# A minibinder on the outer-membrane lipoprotein carrier protein

The surface covered by this 89-residue minibinder was a mixed one, with strands, loops and helices presenting both hydrophobic and acidic side chains. It belonged to the outer-membrane lipoprotein carrier protein of Xanthomonadales. No design was made or assayed, so all structures and outcomes were computed.

Target sequence: MRLSIGSSLVLVLGVLAGSAHAGPARDRLEQFAKGLVTVRATFQQDSLDPKGQLIDSSTGKLALHAPRQFRWEYEAPFSQLIVADGLNVWIYDPDLEQVTVRAQSLEEAQSPLTVLTDLAQLDRDFVVGESNADGVPTLVLKAKAKDPAFKEVQIRFGESSPSEMLMVDLLGTETVWRFDGWERNPKIADAEFAFTPEDGIEIVGEPLRAPSATPLAD

Starting binder: MSRSEYTKERKRRIKRKLSKLAEEIVEKVIESDETDPFSEFEEEVLKVVKSPEELHVFKTLWFFLLVKNGYDVFFFPPSNFLKIKRRKR

Predicted complex (target, then binder):
């Protein structure tokens, strides 16, 4: 009898290998992350319901600064900005003038947004498997958290870079990001990975504060 | 009116339409202590929310209000609510 669990054969492959060491997809990730300080790309994002019908479509751009900073900018159809500064994740809707903030460590236990640039997160936060359906090296990630926010994430690799990321949420909705235009180590201002809310904007959530050691002036 | 100002005004009009609903649903979440509130209240929401743009604005308002009321909201990407957890007592 053949395993008929769709393209998700990770559990079988992991058991059959007897060893959960690096495979082709992990090798691709490690090569992508090697020497990486910054990276940016564009993306198209689609969400499909469990019946496979398109329910949401967005485009935008991303930037990563190794190991834990990112900027995720949704441009169409609706504007939204997500900035991880290494301490907090800021979520900004400019049209509604609303800011939400939360500790980045809480987000990382539930989200693979920085695994491309922080290989320590990969093994810390996820059970890592591999798939090679259709000859495409694929990481399959399941959160180690006891109450995970998603069923699994897959990262598919082209020759030199990630081509797609897929997330299956707890309701069976699938979200696919298709990446394009990868640029390795562009100059990106440090300010791109920080968020400073304008005076008077409503902010909700409980941010972590940086240590309050302010350097003394010369 | 620039295109950016037109979009902002439209989102604000939708916010005014949906704010009371979002507040009412958050009150029900607080009373029920639900961990997957969108699926629990989806039918009620969809009686009022009639377009993808309205759904996007509603989810954004709802996320904001949940965080304001002491919930951690776990989602990826921003338009999908996956679960919530009460932060502090």

The binder's first helix faced the target's Asp93, Asp95 and Glu97, and its third helix lay across target Phe78, Leu96 and Val204. A later binder loop reached target Leu113, Met167 and Trp177. All mutations were in the binder, and each mutant was compared with the baseline, the best design up to that point.

## F64R

By the calculation, F64R appeared to compromise binding. Binder Phe64, in the third helix, had rested against target Gln98, Glu202 and Val204. Arginine formed a salt bridge with Glu202, but binder Lys68 lost its own, so the mutation probably gave up aromatic packing merely to swap one ion pair for another.

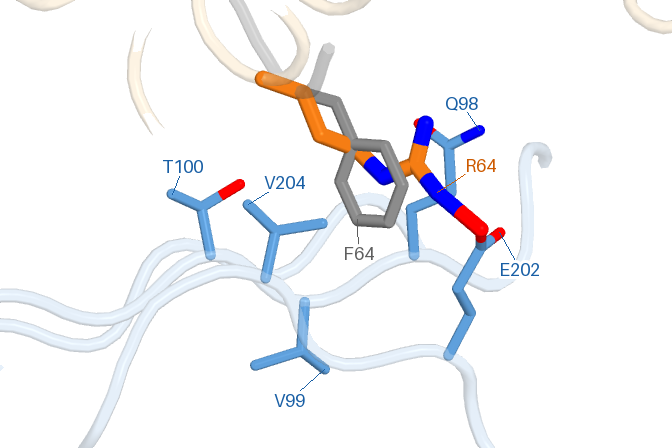
F64R is shown with the old side chain in gray, the new one in orange, and target residues including Gln98, Glu202 and Val204 in blue. Each close-up shows one of several predicted models, with close polar atoms joined by dashes; only those that persist from model to model count as bonds in the text.

## K11R, F64P and L82V

Predicted affinity for the K11R, F64P and L82V mutant fell sharply. In the binder's first helix, Arg11 lacked the lysine's salt bridges to target Asp93 and Asp95. Binder Pro64 kept only target Val204, and binder Val82 lost its loop's contact with target Ala149 and Asp169. Proline can distort a helix, although no single cause was isolated.

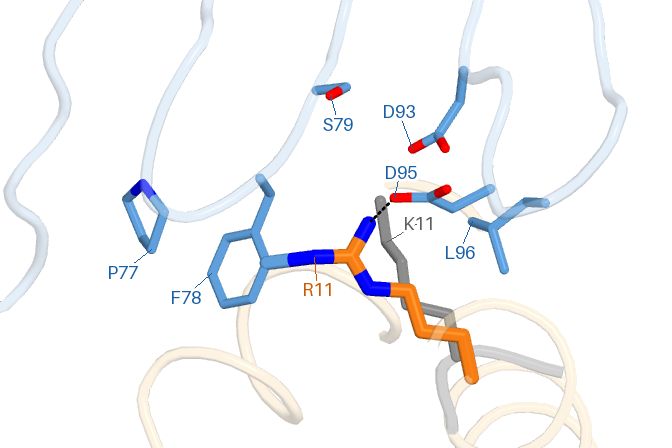
K11R is shown near target Phe78, Asp93, Asp95 and Leu96.

## T60D and F64L

T60D with F64L left the modelled hold on the target much looser. The mutant could not be placed reliably, so its contacts were unknown. Binder Thr60, in the third helix, had touched target Leu96, and a charge between that leucine and the nearby Asp93 may have been costly. Losing the ring at binder position 64 could also have contributed.

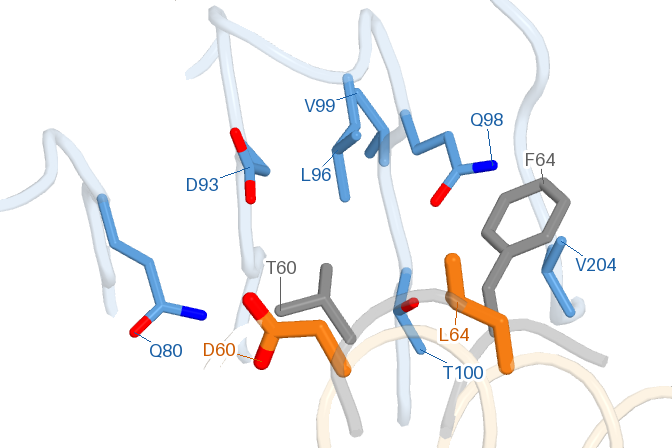
T60D and F64L are shown with target Asp93, Leu96, Gln98 and Val204.

## P77Y and K88D

On a first computed look, P77Y with K88D seemed binding-neutral. Binder loop residue Pro77 had touched target Trp177. Tyrosine instead lay against target Tyr74, Ile82 and Ile91 and hydrogen-bonded to Arg102, yet brought no net gain. Binder position 88 made no lasting contact with either charge.

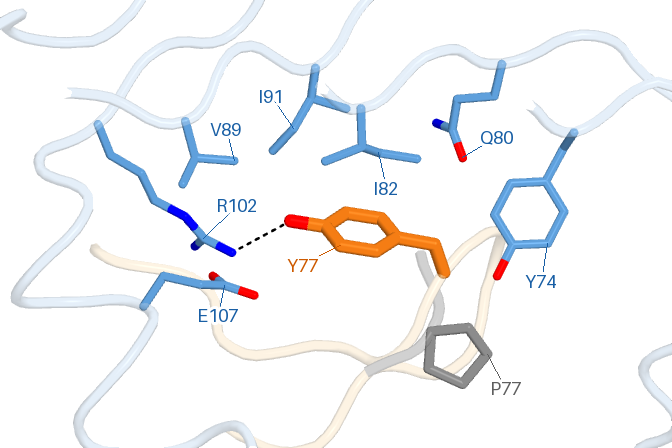
P77Y is shown among target Tyr74, Ile82, Ile91 and Arg102.

## F74L

Compared with the baseline, F74L produced roughly equivalent predicted binding. In the binder's first strand, leucine preserved the phenylalanine's contact with target Gln110 and added Ala149, suggesting that a ring was dispensable here.

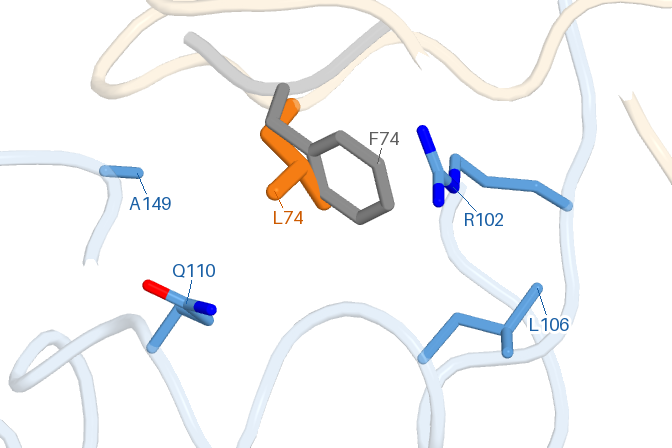
F74L is shown beside target Gln110 and Ala149.

## K11R, P78N and K83F

K11R, P78N and K83F together appeared neutral in the calculation. Binder Arg11 paired with target Asp95 but not Asp93, while the binder's loop residue Asn78 traded target Gln80 and Ile82 for Tyr74. Binder Phe83 lost the lysine's salt bridge to target Asp147. A new bridge from binder Asp72 to target Arg102 may have compensated.

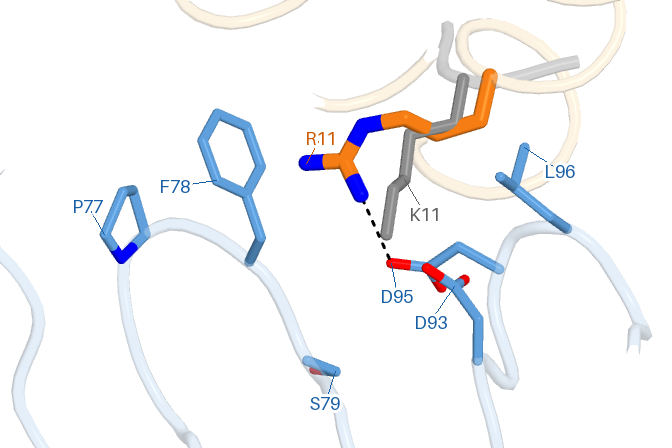
K11R is shown with target Phe78, Asp93 and Asp95.

## D36I and E53K

Predicted affinity dropped steeply with D36I and E53K. Binder loop residue Asp36 had only grazed target Leu171, and isoleucine found no stable partner. In the binder's third helix, Glu53 had lain against target Phe78, whereas lysine merely brushed target Pro77. These modest changes did not fully explain so large a fall.

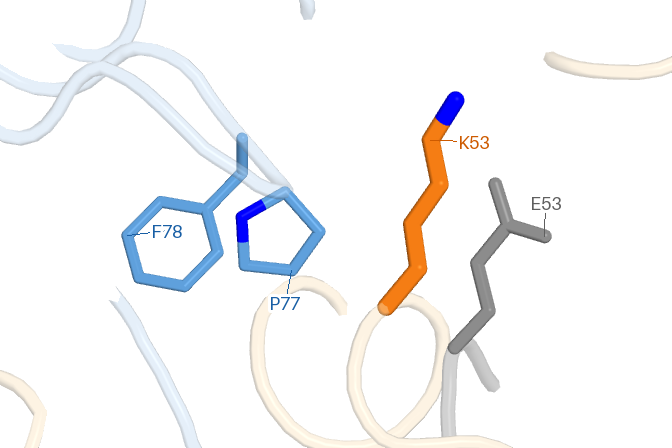
E53K is shown next to target Pro77 and Phe78.

## T60A

T60A tightened the binder's modelled hold and became the baseline. Binder Ala60 gave up the threonine's contact with target Leu96 and made a backbone hydrogen bond to Gln98. Binder Val57 now met target Phe78, and binder Lys59 paired with target Asp56. The smaller side chain probably let the third helix seat better, outweighing salt bridges lost from the first.

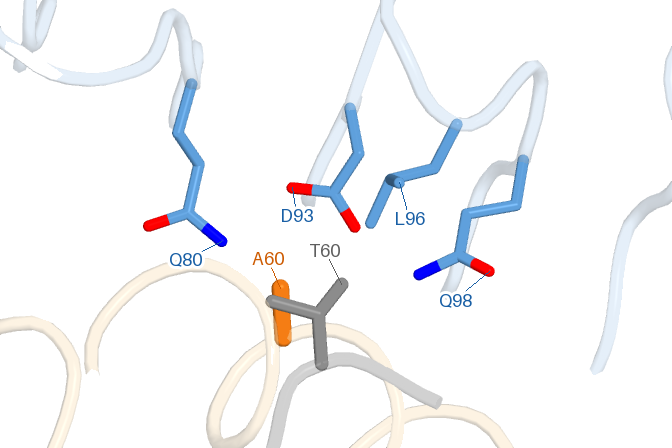
T60A is shown near target Asp93, Leu96 and Gln98.

## K11R, V57I and F64E

At first pass, K11R, V57I and F64E seemed to hurt predicted binding badly. Binder Arg11 retained the bridge to target Asp95, and binder Ile57 shifted from target Phe78 to Leu96. Binder Glu64 replaced a ring with a negative charge close to target Glu202, making repulsion a plausible contributor.

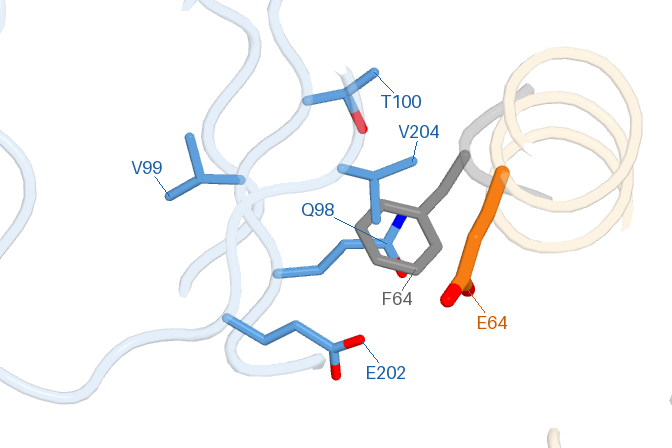
F64E is shown facing target Gln98, Glu202 and Val204.

## K59V, L61M and F76M

K59V, L61M and F76M gave computed binding on a par with the baseline. Binder Val59 lost the salt bridge to target Asp56, while binder Met61 stayed on target Leu96. In the binder's loop, Met76 kept target Pro112 and Met167 and gained Phe150, but let go of Ser111, Leu113 and Met165. This largely hydrophobic pocket apparently accepted a flexible nonpolar substitute.

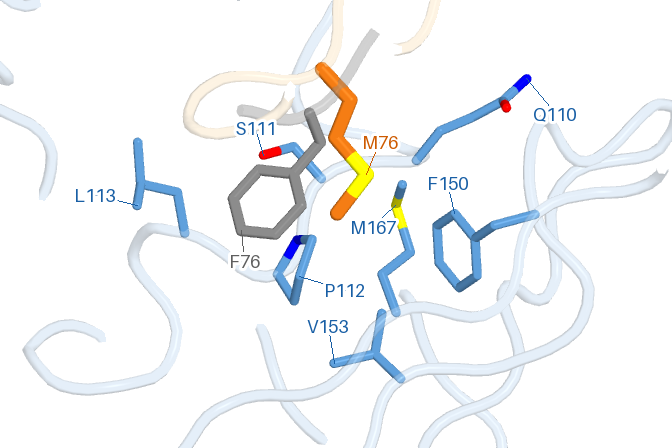
F76M is shown among target Pro112, Leu113, Phe150 and Met167.

## P52R and V57I

According to the prediction, P52R with V57I was about neutral. Early in the binder's third helix, Pro52 had only skimmed the target. Arginine hydrogen-bonded to the backbone of target Leu54 and Ile55, and binder Ile57 stayed on target Phe78. Loss of the bridge between binder Lys59 and target Asp56 may have offset the additions.

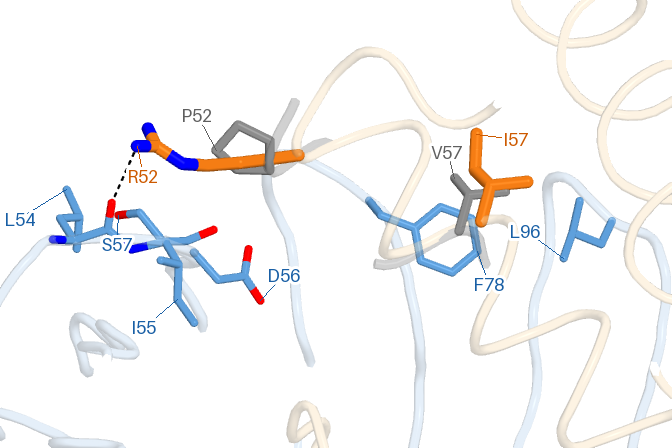
P52R and V57I are shown with target Leu54, Ile55, Asp56 and Phe78.

## F38N, L55M and P78G

Predicted affinity rose with F38N, L55M and P78G, and all three were carried forward. Binder position 38, in the second helix, remained at the fringe of target Leu171. Binder Met55 settled against target Ile55, which leucine had hardly reached. Binder Gly78 exchanged proline's packing on target Tyr74 and Ile82 for a backbone hydrogen bond to Tyr74. Longer reach and a freer loop may both have helped.

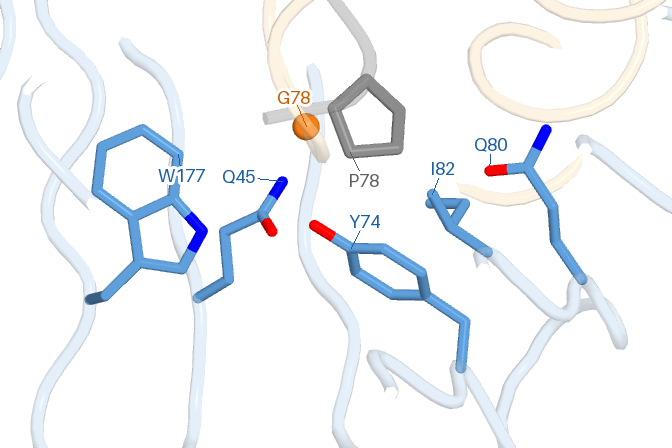
P78G is shown beside target Tyr74, Gln80 and Ile82.

## H56F and F63I

H56F with F63I left the modelled grip tighter, and the pair joined the baseline. In the third helix, binder His56 had hydrogen-bonded to target Asp56 and Ser58. Phenylalanine lost those bonds, kept target Tyr74 and Pro77, and added target Phe78 and Gln80. Binder Ile63 withdrew from target Ile91 and scarcely met Thr100. Either mutation could have driven the gain.

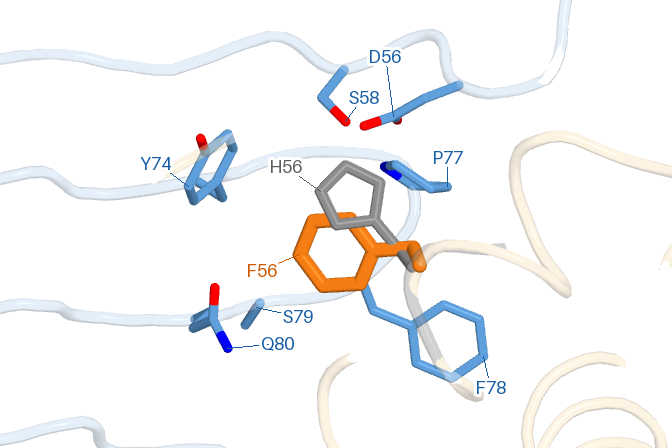
H56F is shown among target Ser58, Tyr74, Pro77 and Phe78.

## F56M

On a quick computed comparison, F56M seemed to leave binding about unchanged. Binder Met56 covered target Tyr74, Pro77 and Phe78 much as the ring had, and touched Ser58 in place of Gln80.

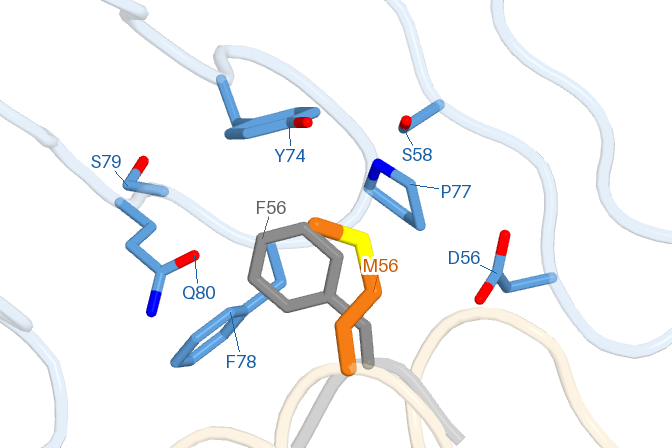
F56M is shown with target Ser58, Tyr74, Pro77 and Phe78.

## F56N

Against the baseline, F56N also yielded similar predicted binding. Binder Asn56 stayed on target Phe78 and hydrogen-bonded to Ser58 and the Ser57 backbone. Polar bonds could apparently stand in for packing, which argued against crediting the earlier gain to the ring alone.

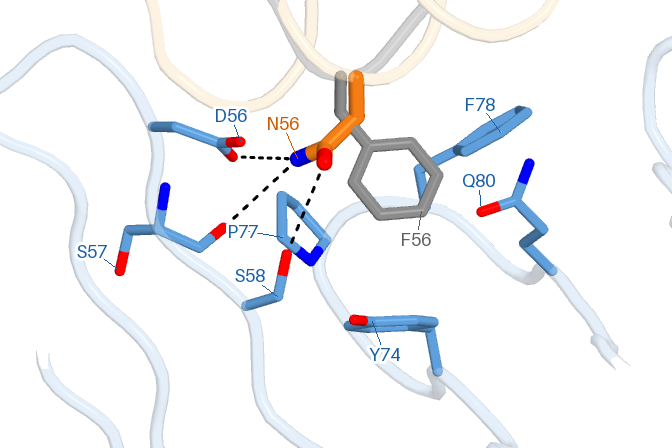
F56N is shown near target Ser57, Ser58 and Phe78.

## F64R and F74I

In the calculation, F64R with F74I appeared to weaken binding severely. Binder Arg64 again paired with target Glu202, and it lost Val99. Binder Ile74 kept target Leu106 and Glu107 but left Arg102, Gln110 and Ala149. F64R had been unfavorable alone, and the reduced strand packing may have compounded that.

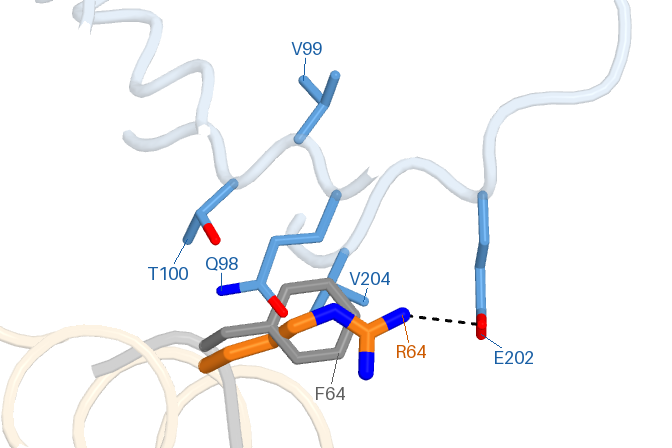
F64R is shown with target Gln98, Val99, Glu202 and Val204.

## F56I

Predicted affinity for the F56I mutant stayed about level. Binder Ile56 touched target Asp56 and Pro77 but missed the aromatic Tyr74 and Phe78, another sign of a permissive position.

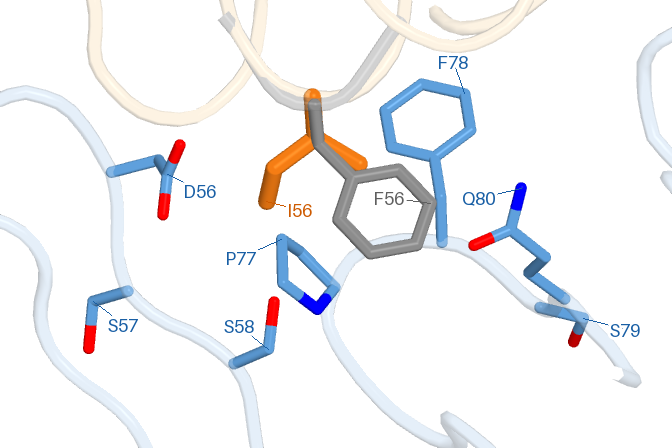
F56I is shown beside target Asp56, Pro77 and Phe78.

## K11R

K11R left the modelled hold essentially as it was. Binder Lys11 had bridged to target Asp95, and arginine added a bridge to Asp93 and a hydrogen bond to the Ser79 backbone. Either positive side chain seemed to suit this acidic patch, so the earlier large losses involving K11R more likely arose from the accompanying mutations.

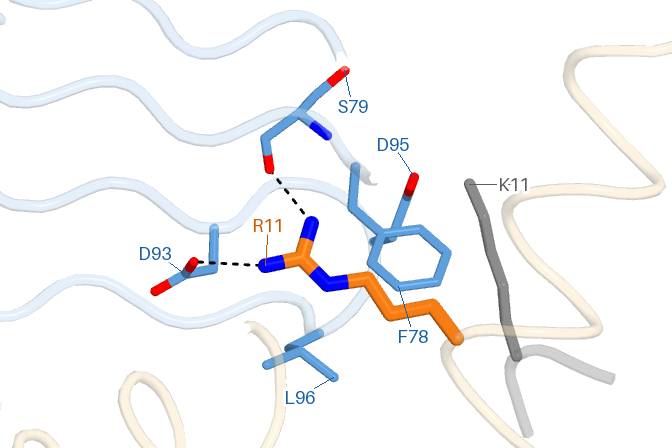
K11R is shown with target Ser79, Asp93 and Asp95.

## The resulting design

The best design carried F38N, L55M, H56F, T60A, F63I and P78G. It was predicted to bind far better than the starting binder, with a confidently modelled interface.

Final binder: MSRSEYTKERKRRIKRKLSKLAEEIVEKVIESDETDPNSEFEEEVLKVVKSPEEMFVFKALWIFLLVKNGYDVFFFPGSNFLKIKRRKR

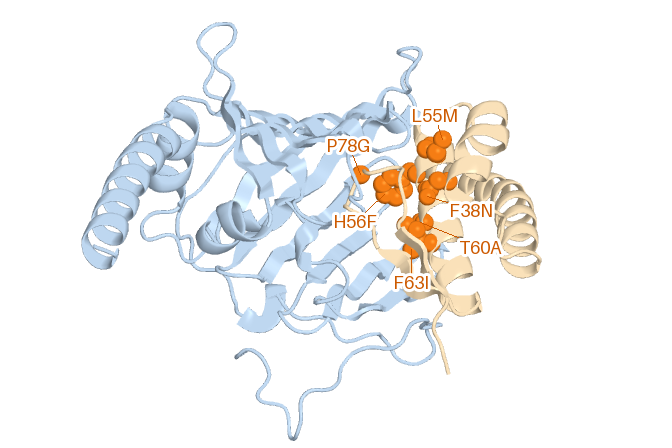
The whole final complex is shown with the target in pale blue, the binder in pale orange and the side chains that differ from the start as orange spheres.

## What this target asked of a binder

The predictions favored a third helix with a small residue at binder position 60, beside target Gln98, and phenylalanine at 64, against target Gln98, Val99, Glu202 and Val204. Every mutant that replaced Phe64 fared worse, although only arginine was tried alone. Binder position 56 accepted aromatic, aliphatic and polar side chains.

Farther along the binder, the models favored nonpolar residues at 74 (phenylalanine or leucine) and 76 (phenylalanine or methionine), the latter reaching target Pro112, Phe150 and Met167. Gly78 and Met55 were favored as part of a group. Positive residues at binder positions 11, 68 and 87 complemented target Asp95, Glu202 and Glu206, but added salt bridges did not ensure a predicted gain.

The predictions argued most clearly against giving up Phe64, especially for a charge or proline. Aspartate at binder position 60 and the D36I and E53K pair were also suspect, on evidence from combined mutations only.